Reshaping a nanobody against a KTSC domain protein

The target is a KTSC domain-containing protein from Rhizobiaceae, and the sequence used here may be just one domain of it.

Target sequence: MHRIAVSSRLIAEIAYDPDRQHLDVTFQDGVVRELAQVPTKTVSGLLTATSPGSYYMTYIRKVFPRRDGTAASQSARTA

Starting nanobody: QVQLVESGGGLAQAGGSLRLSCAASGRTVSDYNVAWFRQPPGKEREFVAAGIPDFDFTYYADSVKGRFTISRDNAKNTVYLQMNSLKPEDTAVYYCAAGRRAQLRNEAEYDYWGQGTQVTVSS

Predicted starting complex, target first:
Amino acid sequence: MHRIAVSSRLIAEIAYDPDRQHLDVTFQDGVVRELAQVPTKTVSGLLTATSPGSYYMTYIRKVFPRRDGTAASQSARTA
Amino acid sequence: QVQLVESGGGLAQAGGSLRLSCAASGRTVSDYNVAWFRQPPGKEREFVAAGIPDFDFTYYADSVKGRFTISRDNAKNTVYLQMNSLKPEDTAVYYCAAGRRAQLRNEAEYDYWGQGTQVTVSS
Repeated sequence: MHRIAVSSRLIAEIAYDPDRQHLDVTFQDGVVRELAQVPTKTVSGLLTATSPGSYYMTYIRKVFPRRDGTAASQSARTA
Repeated sequence: QVQLVESGGGLAQAGGSLRLSCAASGRTVSDYNVAWFRQPPGKEREFVAAGIPDFDFTYYADSVKGRFTISRDNAKNTVYLQMNSLKPEDTAVYYCAAGRRAQLRNEAEYDYWGQGTQVTVSS
């Protein structure tokens, strides 16, 4: 899993596992979004975009499924 | 602090090859994003190549893609730029840089810079 800080008013850092295509996005407010089925090409675009925040809003947000486990009974967590 | 020193520049013929080295001291660069930038004569400095820690992800300017390869040897605390199929347009001062943030092509994301090494490619 590769971790990198991001210069953005929205995103603080990402962590990516290319073998599983798992992308975790940590936002500046501390919320973490755990996404699945994210291609390596998309992560490359995010890391080289002129605005990583805008890239996320356009190409990532609401595009890929969340992989947050519903430990069915638990957790009122995670936006 | 990280100090970066480039070497390996010089004269090359079109179609030739050069390998630039960037020796780091003060701290290991194994946890840093590393990049090469270049400044052609009379032009602004421009992005060439970058790698994140572990170098699973490398990125290249379109103008050098397929011809240049960034790599690192963490044991030697050194970053390399292998330049093949050189063109006169590759003539520039080449700078090594290290930082911890994306956007990887933006100079502002890199906190440490070398002094530069001149590469000149003649036709």

The site on the target combines an N-terminal strand and loop (H2 to S7), nearby Y16 and P18, and a mostly helical stretch from T40 to P52. The nanobody meets it mainly through two binding loops, CDR2 and CDR3. Numbering runs sequentially along each chain and follows no antibody scheme.

All structures and binding effects described here are computed, and none has been measured. Each candidate is made from, and compared with, the parent sequence, meaning the best design so far. Residues belong to the nanobody unless marked as the target's.

1. The first candidate combines R101->Y and R105->Q in CDR3. R101 only grazes target A5 and S7, while R105 rests against target T48. The pair is predicted to be deleterious and is dropped. Y101 lies against target A5 and V6, and Q105 adds a hydrogen bond to the target T48 backbone, but the A102 backbone loses a bond to target S7 and Y59 loses its packing with target S44. These losses may outweigh the gains.

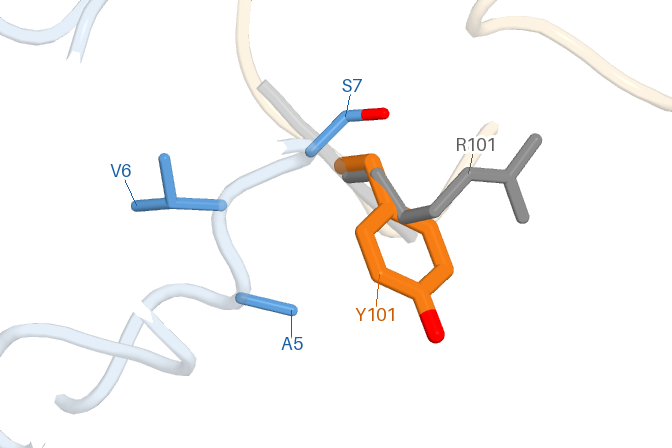
R101->Y is shown beside target A5, V6 and S7, with the old side chain in gray, the new one in orange and target residues in blue. Dashes in these pictures mark polar contacts in a single prediction; the discussion ignores those that don't recur across predictions.

2. Next come P53->V and Y59->F in CDR2, along with R105->H. P53 brushes target H2, Y59 lies against target S44 and T48, and R105 also touches that threonine. Predicted affinity falls, so the parent sequence stands. V53 has no stable partner, F59 trades target T48 for L47, and H105 bonds to the target T48 backbone. Q103 loses its packing against target T48 and A49, a possible cost that cannot be assigned to any one change.

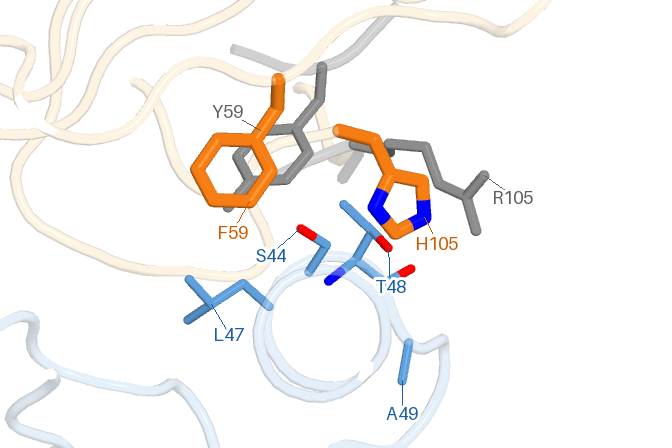
Y59->F and R105->H are shown with target S44, L47, T48 and A49.

3. R105->L replaces only the arginine resting on target T48. The change is expected to help and is carried forward. Leucine touches the same residue, so the contacts alone do not explain the gain. Plausibly, a compact nonpolar side chain covers the threonine's methyl group at less cost than a long, charged one.

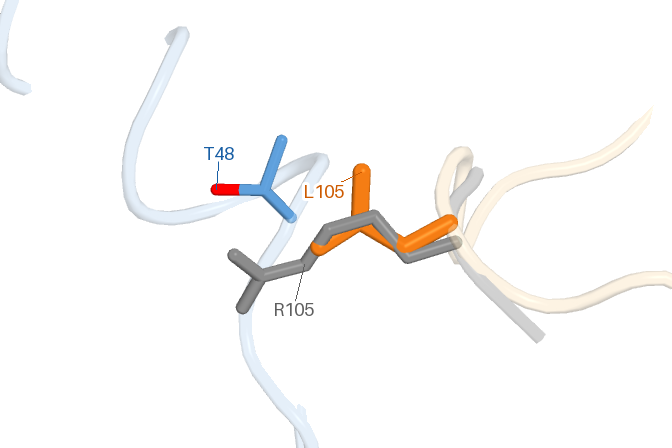
R105->L is shown next to target T48.

4. This candidate pairs F55->A with A102->W. F55, in CDR2, contacts target Y16 and P18. A102, in CDR3, touches target L47 and forms backbone-to-backbone hydrogen bonds with target A5 and S7. The result is computed to be strongly unfavorable and is discarded. No reliable binding arrangement emerges. Removing an aromatic ring, crowding the paired backbones, or both could be responsible.

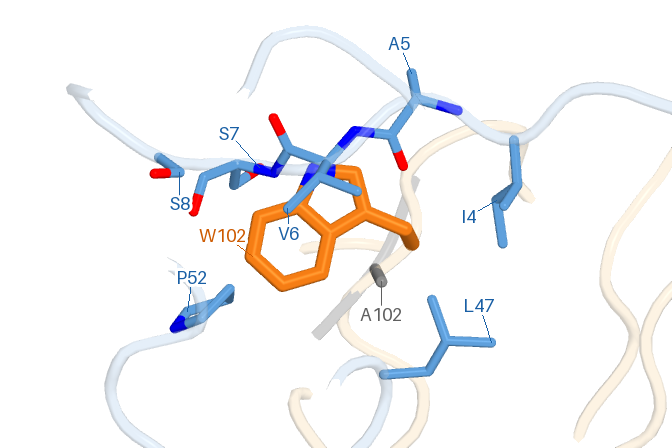
A102->W is laid onto the parent sequence's pose, among target residues including A5, S7 and L47.

5. F57->T shrinks a CDR2 residue touching target S44, and L105->I reshapes the contact with target T48. Predicted affinity falls sharply, and neither change is kept. The nanobody cannot be placed on the target with confidence, so there are no new contacts to interpret. Loss of the ring is the larger chemical difference, although this pair alone cannot establish the cause.

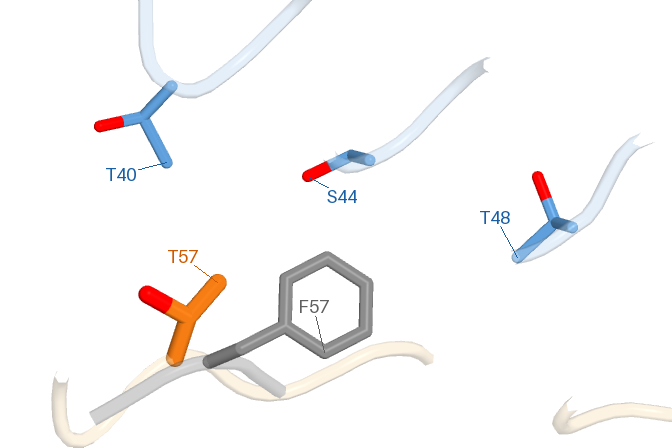
F57->T is shown with target T40, S44 and T48.

6. L105->I now appears alone, at the leucine that covers target T48. It is expected to hurt, so leucine stays. Isoleucine keeps the contact, but Q103 loses its hydrogen bond to the target T48 backbone, perhaps because branching nearer the main chain nudges the loop. The penalty is smaller than in candidate 5, suggesting that F57->T adds to the damage there.

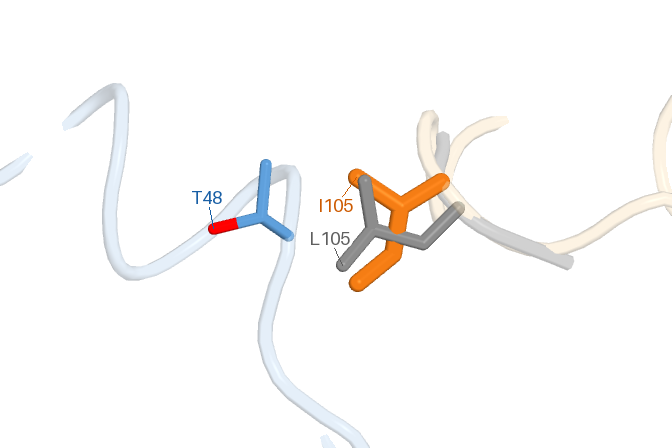
L105->I is shown beside target T48.

7. A102->W is tested by itself, replacing the alanine that touches target L47 and pairs with the backbone of target A5 and S7. It is predicted to be severely deleterious and is rejected. Again no dependable complex forms in the model. Tryptophan probably cannot fit where the chains approach so closely. This change is enough to account for candidate 4, leaving the effect of F55->A unresolved.

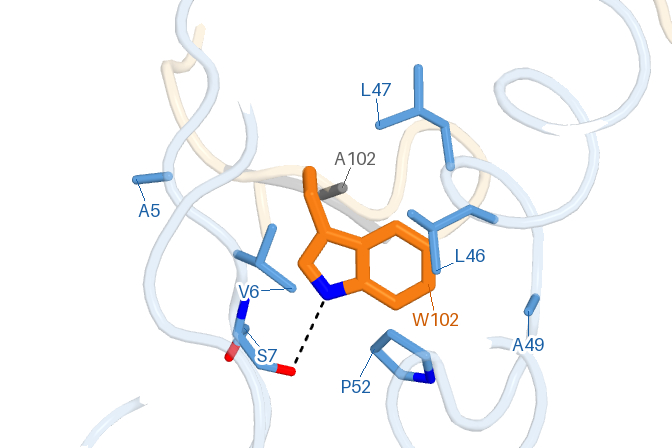
A102->W is shown among target residues including A5, V6, S7 and L47.

8. R101->Q removes the charge from a residue that only skims target A5 and S7. The change is computed to be unfavorable, and arginine remains. Glutamine settles against target S7, but hydrogen bonds from D54 to target H2 and from the A102 backbone to target S7 disappear. As with tyrosine in candidate 1, closer packing here seems not to compensate for disturbances elsewhere.

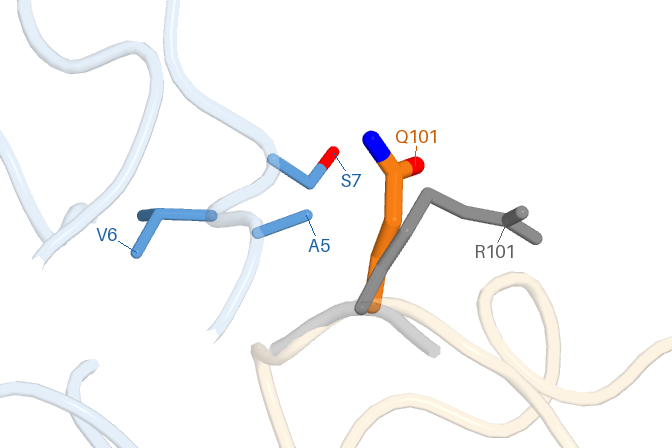
R101->Q is shown with target A5, V6 and S7.

9. D54->V and F57->W both alter CDR2. D54 touches and hydrogen-bonds to target H2, while F57 contacts target S44. Predicted affinity rises, and both changes enter the parent sequence. V54 still lies against target H2 and bonds to it through its own backbone. W57 spreads across target Y16, T40, V43 and S44, and Y59 gains a hydrogen bond to target S44. The larger ring plausibly buries more surface between strand and helix, but its contribution cannot be separated from valine's.

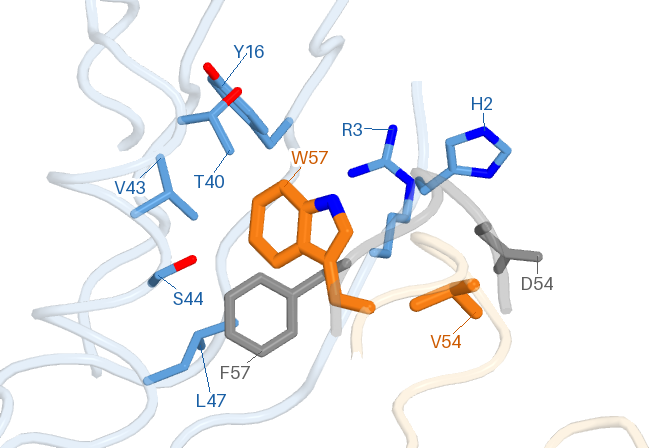
F57->W and D54->V are shown with target residues including H2, Y16, T40, V43 and S44.

10. D56->G removes a CDR2 side chain that has no persistent contact with the target in the parent sequence. The change is predicted to be about neutral and is not adopted. Glycine makes no lasting contact either, which suggests that this position contributes little to the present interface.

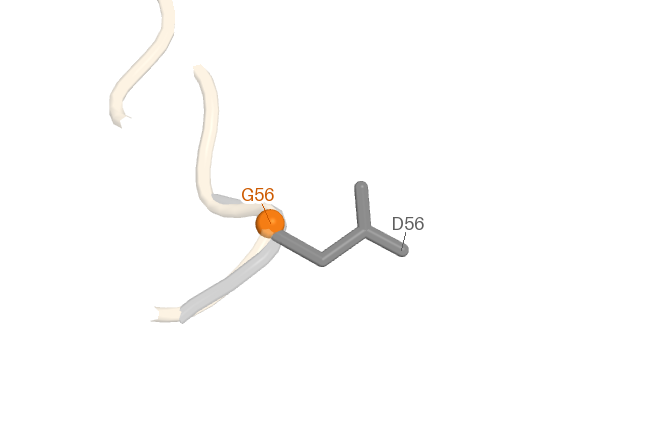
D56->G is shown with no target residue near enough to be drawn.

11. F55->S and W57->L replace two aromatic residues. F55 now contacts target H2, Y16 and L47, and W57 covers target Y16, T40, V43 and S44. Together the changes are expected to hurt badly, so both rings stay. S55 loses steady contact, L57 reaches only target T40, and the V54 backbone no longer bonds to target H2. The smaller side chains probably leave the surface around target Y16 poorly covered.

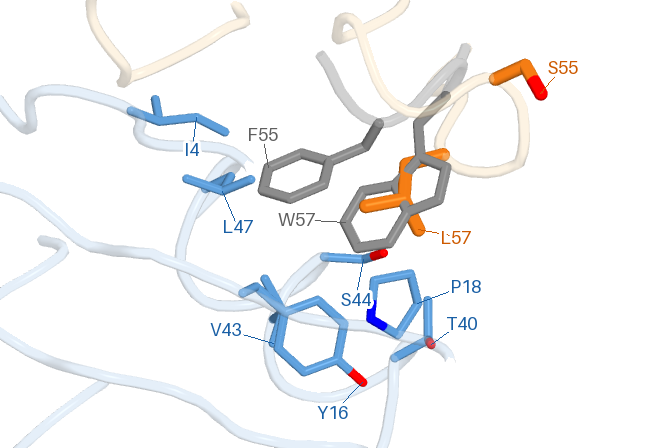
W57->L and F55->S are shown with target residues including Y16, P18, T40 and L47.

12. E109->V replaces a CDR3 glutamate that hydrogen-bonds to target S7. It is predicted to be beneficial and joins the parent sequence. Valine scarcely reaches that serine, but Q103 now touches it, bonds to it and also bonds to the target T50 backbone. Some contacts lapse, including Q103 against target T48. Removing glutamate may free the serine for a neutral partner and avoid the cost of stripping water from a charge.

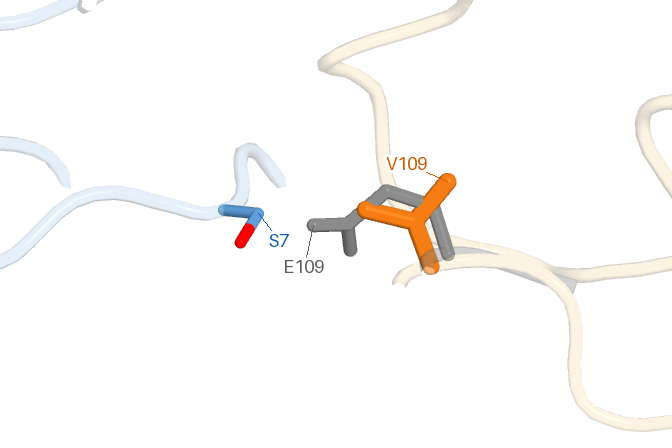
E109->V is shown beside target S7.

13. F55->A is now combined with A102->D. F55 lies against target H2, I4 and Y16, while A102 touches target I4 and L47 and pairs with the backbone of target A5 and S7. Predicted affinity falls steeply, and the candidate is set aside. The model offers no trustworthy bound structure. A carboxylate among nonpolar side chains is likely to be costly, though the missing ring may matter too.

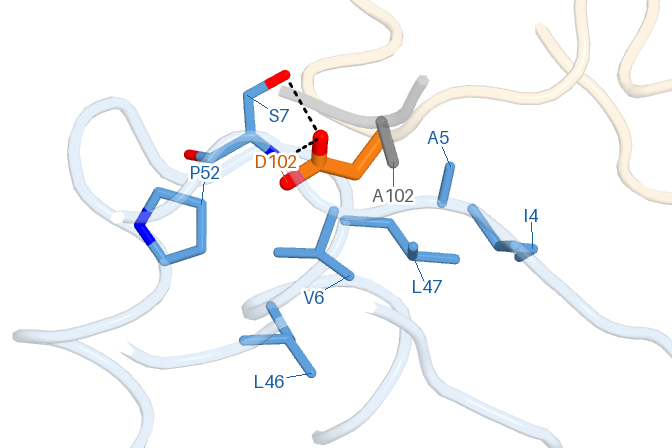
A102->D is shown among target residues including I4, A5, S7 and L47.

14. A102->L puts a larger nonpolar group where alanine meets target I4 and L47, beside its backbone bonds to target A5 and S7. The change is computed to be highly unfavorable, and alanine stays. Leucine preserves those contacts and adds target V6, yet Y59 loses its hydrogen bond to target S44 and Q103 lets go of target S7. Taken with tryptophan and aspartate, this suggests a tight size limit, even for a hydrophobic residue.

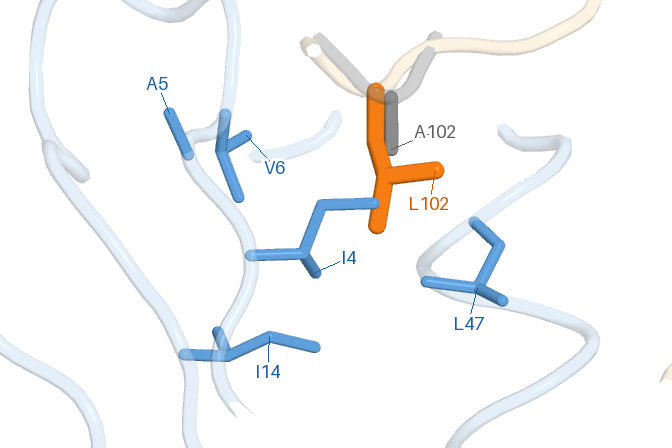
A102->L is shown with target I4, A5, V6, I14 and L47.

15. N33->T in CDR1 accompanies I52->T and Y59->W in CDR2. N33 grazes target I4, I52 sits against it, and Y59 contacts target S44 and T48, hydrogen-bonding to the serine. The set is predicted to be strongly deleterious and is dropped. W59 keeps tyrosine's contacts and adds target L47, whereas T33 and T52 hardly reach target I4. Weaker nonpolar packing at position 52 is one possible cause, and extra bulk at 59 is another.

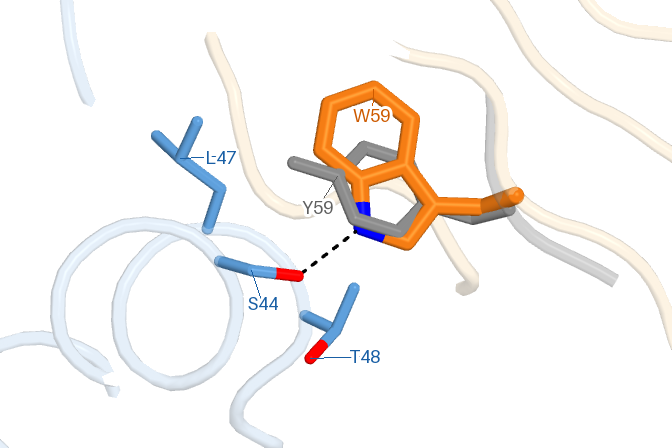
Y59->W is shown with target S44, L47 and T48.

16. This candidate combines I52->L, P53->R and V109->P. I52 contacts target I4, P53 has no consistent partner, and V109 just brushes target S7. The combination is computed to be favorable, and all three changes are kept. L52 spans target I4 and L47, R53 hydrogen-bonds to the target R3 backbone, and P109 remains marginal to the interface. The new CDR2 contacts offer a reasonable explanation, although no change is tested alone.

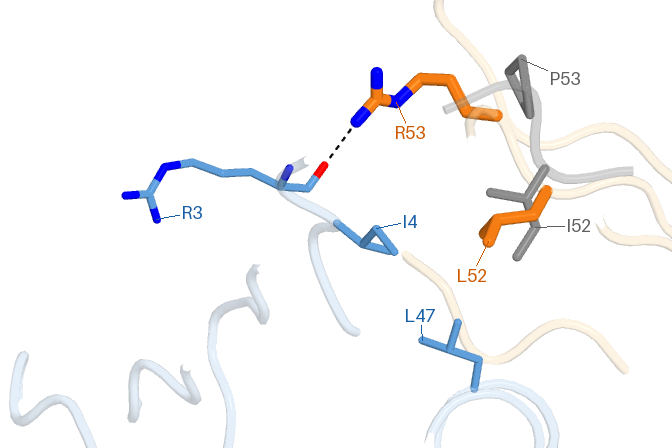
I52->L and P53->R are shown with target R3, I4 and L47.

Candidate 16 is the best design overall, with predicted binding far better than that of the starting nanobody. It carries I52->L, P53->R, D54->V, F57->W, R105->L and E109->P, the last by way of valine.

Final sequence: QVQLVESGGGLAQAGGSLRLSCAASGRTVSDYNVAWFRQPPGKEREFVAAGLRVFDWTYYADSVKGRFTISRDNAKNTVYLQMNSLKPEDTAVYYCAAGRRAQLLNEAPYDYWGQGTQVTVSS

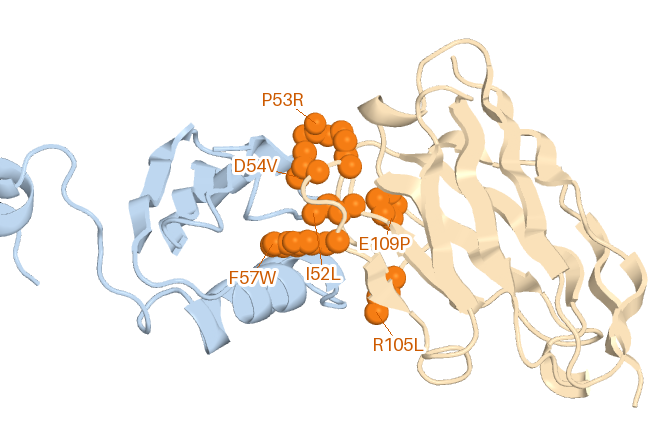
The whole final complex is shown with the target in pale blue, the nanobody in pale orange and the side chains that differ from the start as orange spheres.

Against this target, the predictions favor a largely nonpolar and aromatic CDR2 surface. L52 and V54 together cover target H2, I4 and L47, while the rings of F55 and W57 lie around target Y16 and extend to P18, T40 and V43. Y59 supplies both packing and a hydrogen bond at target S44, and R53 reaches the target R3 backbone. These preferences come from combined changes, so they are firmer as a set than individually.

In CDR3, the predictions favor close backbone pairing, with a small alanine at 102 against target A5 and S7, and L104 against target L47. Polar R101 and Q103 engage target S7, and arginine is preferred to glutamine at 101. Leucine at 105 suits target T48 better than arginine or isoleucine, and position 109 fares better with a compact uncharged residue than with glutamate. The changes to avoid are enlarging A102, stripping the rings from positions 55 and 57, and adding local contacts at the expense of neighboring hydrogen bonds.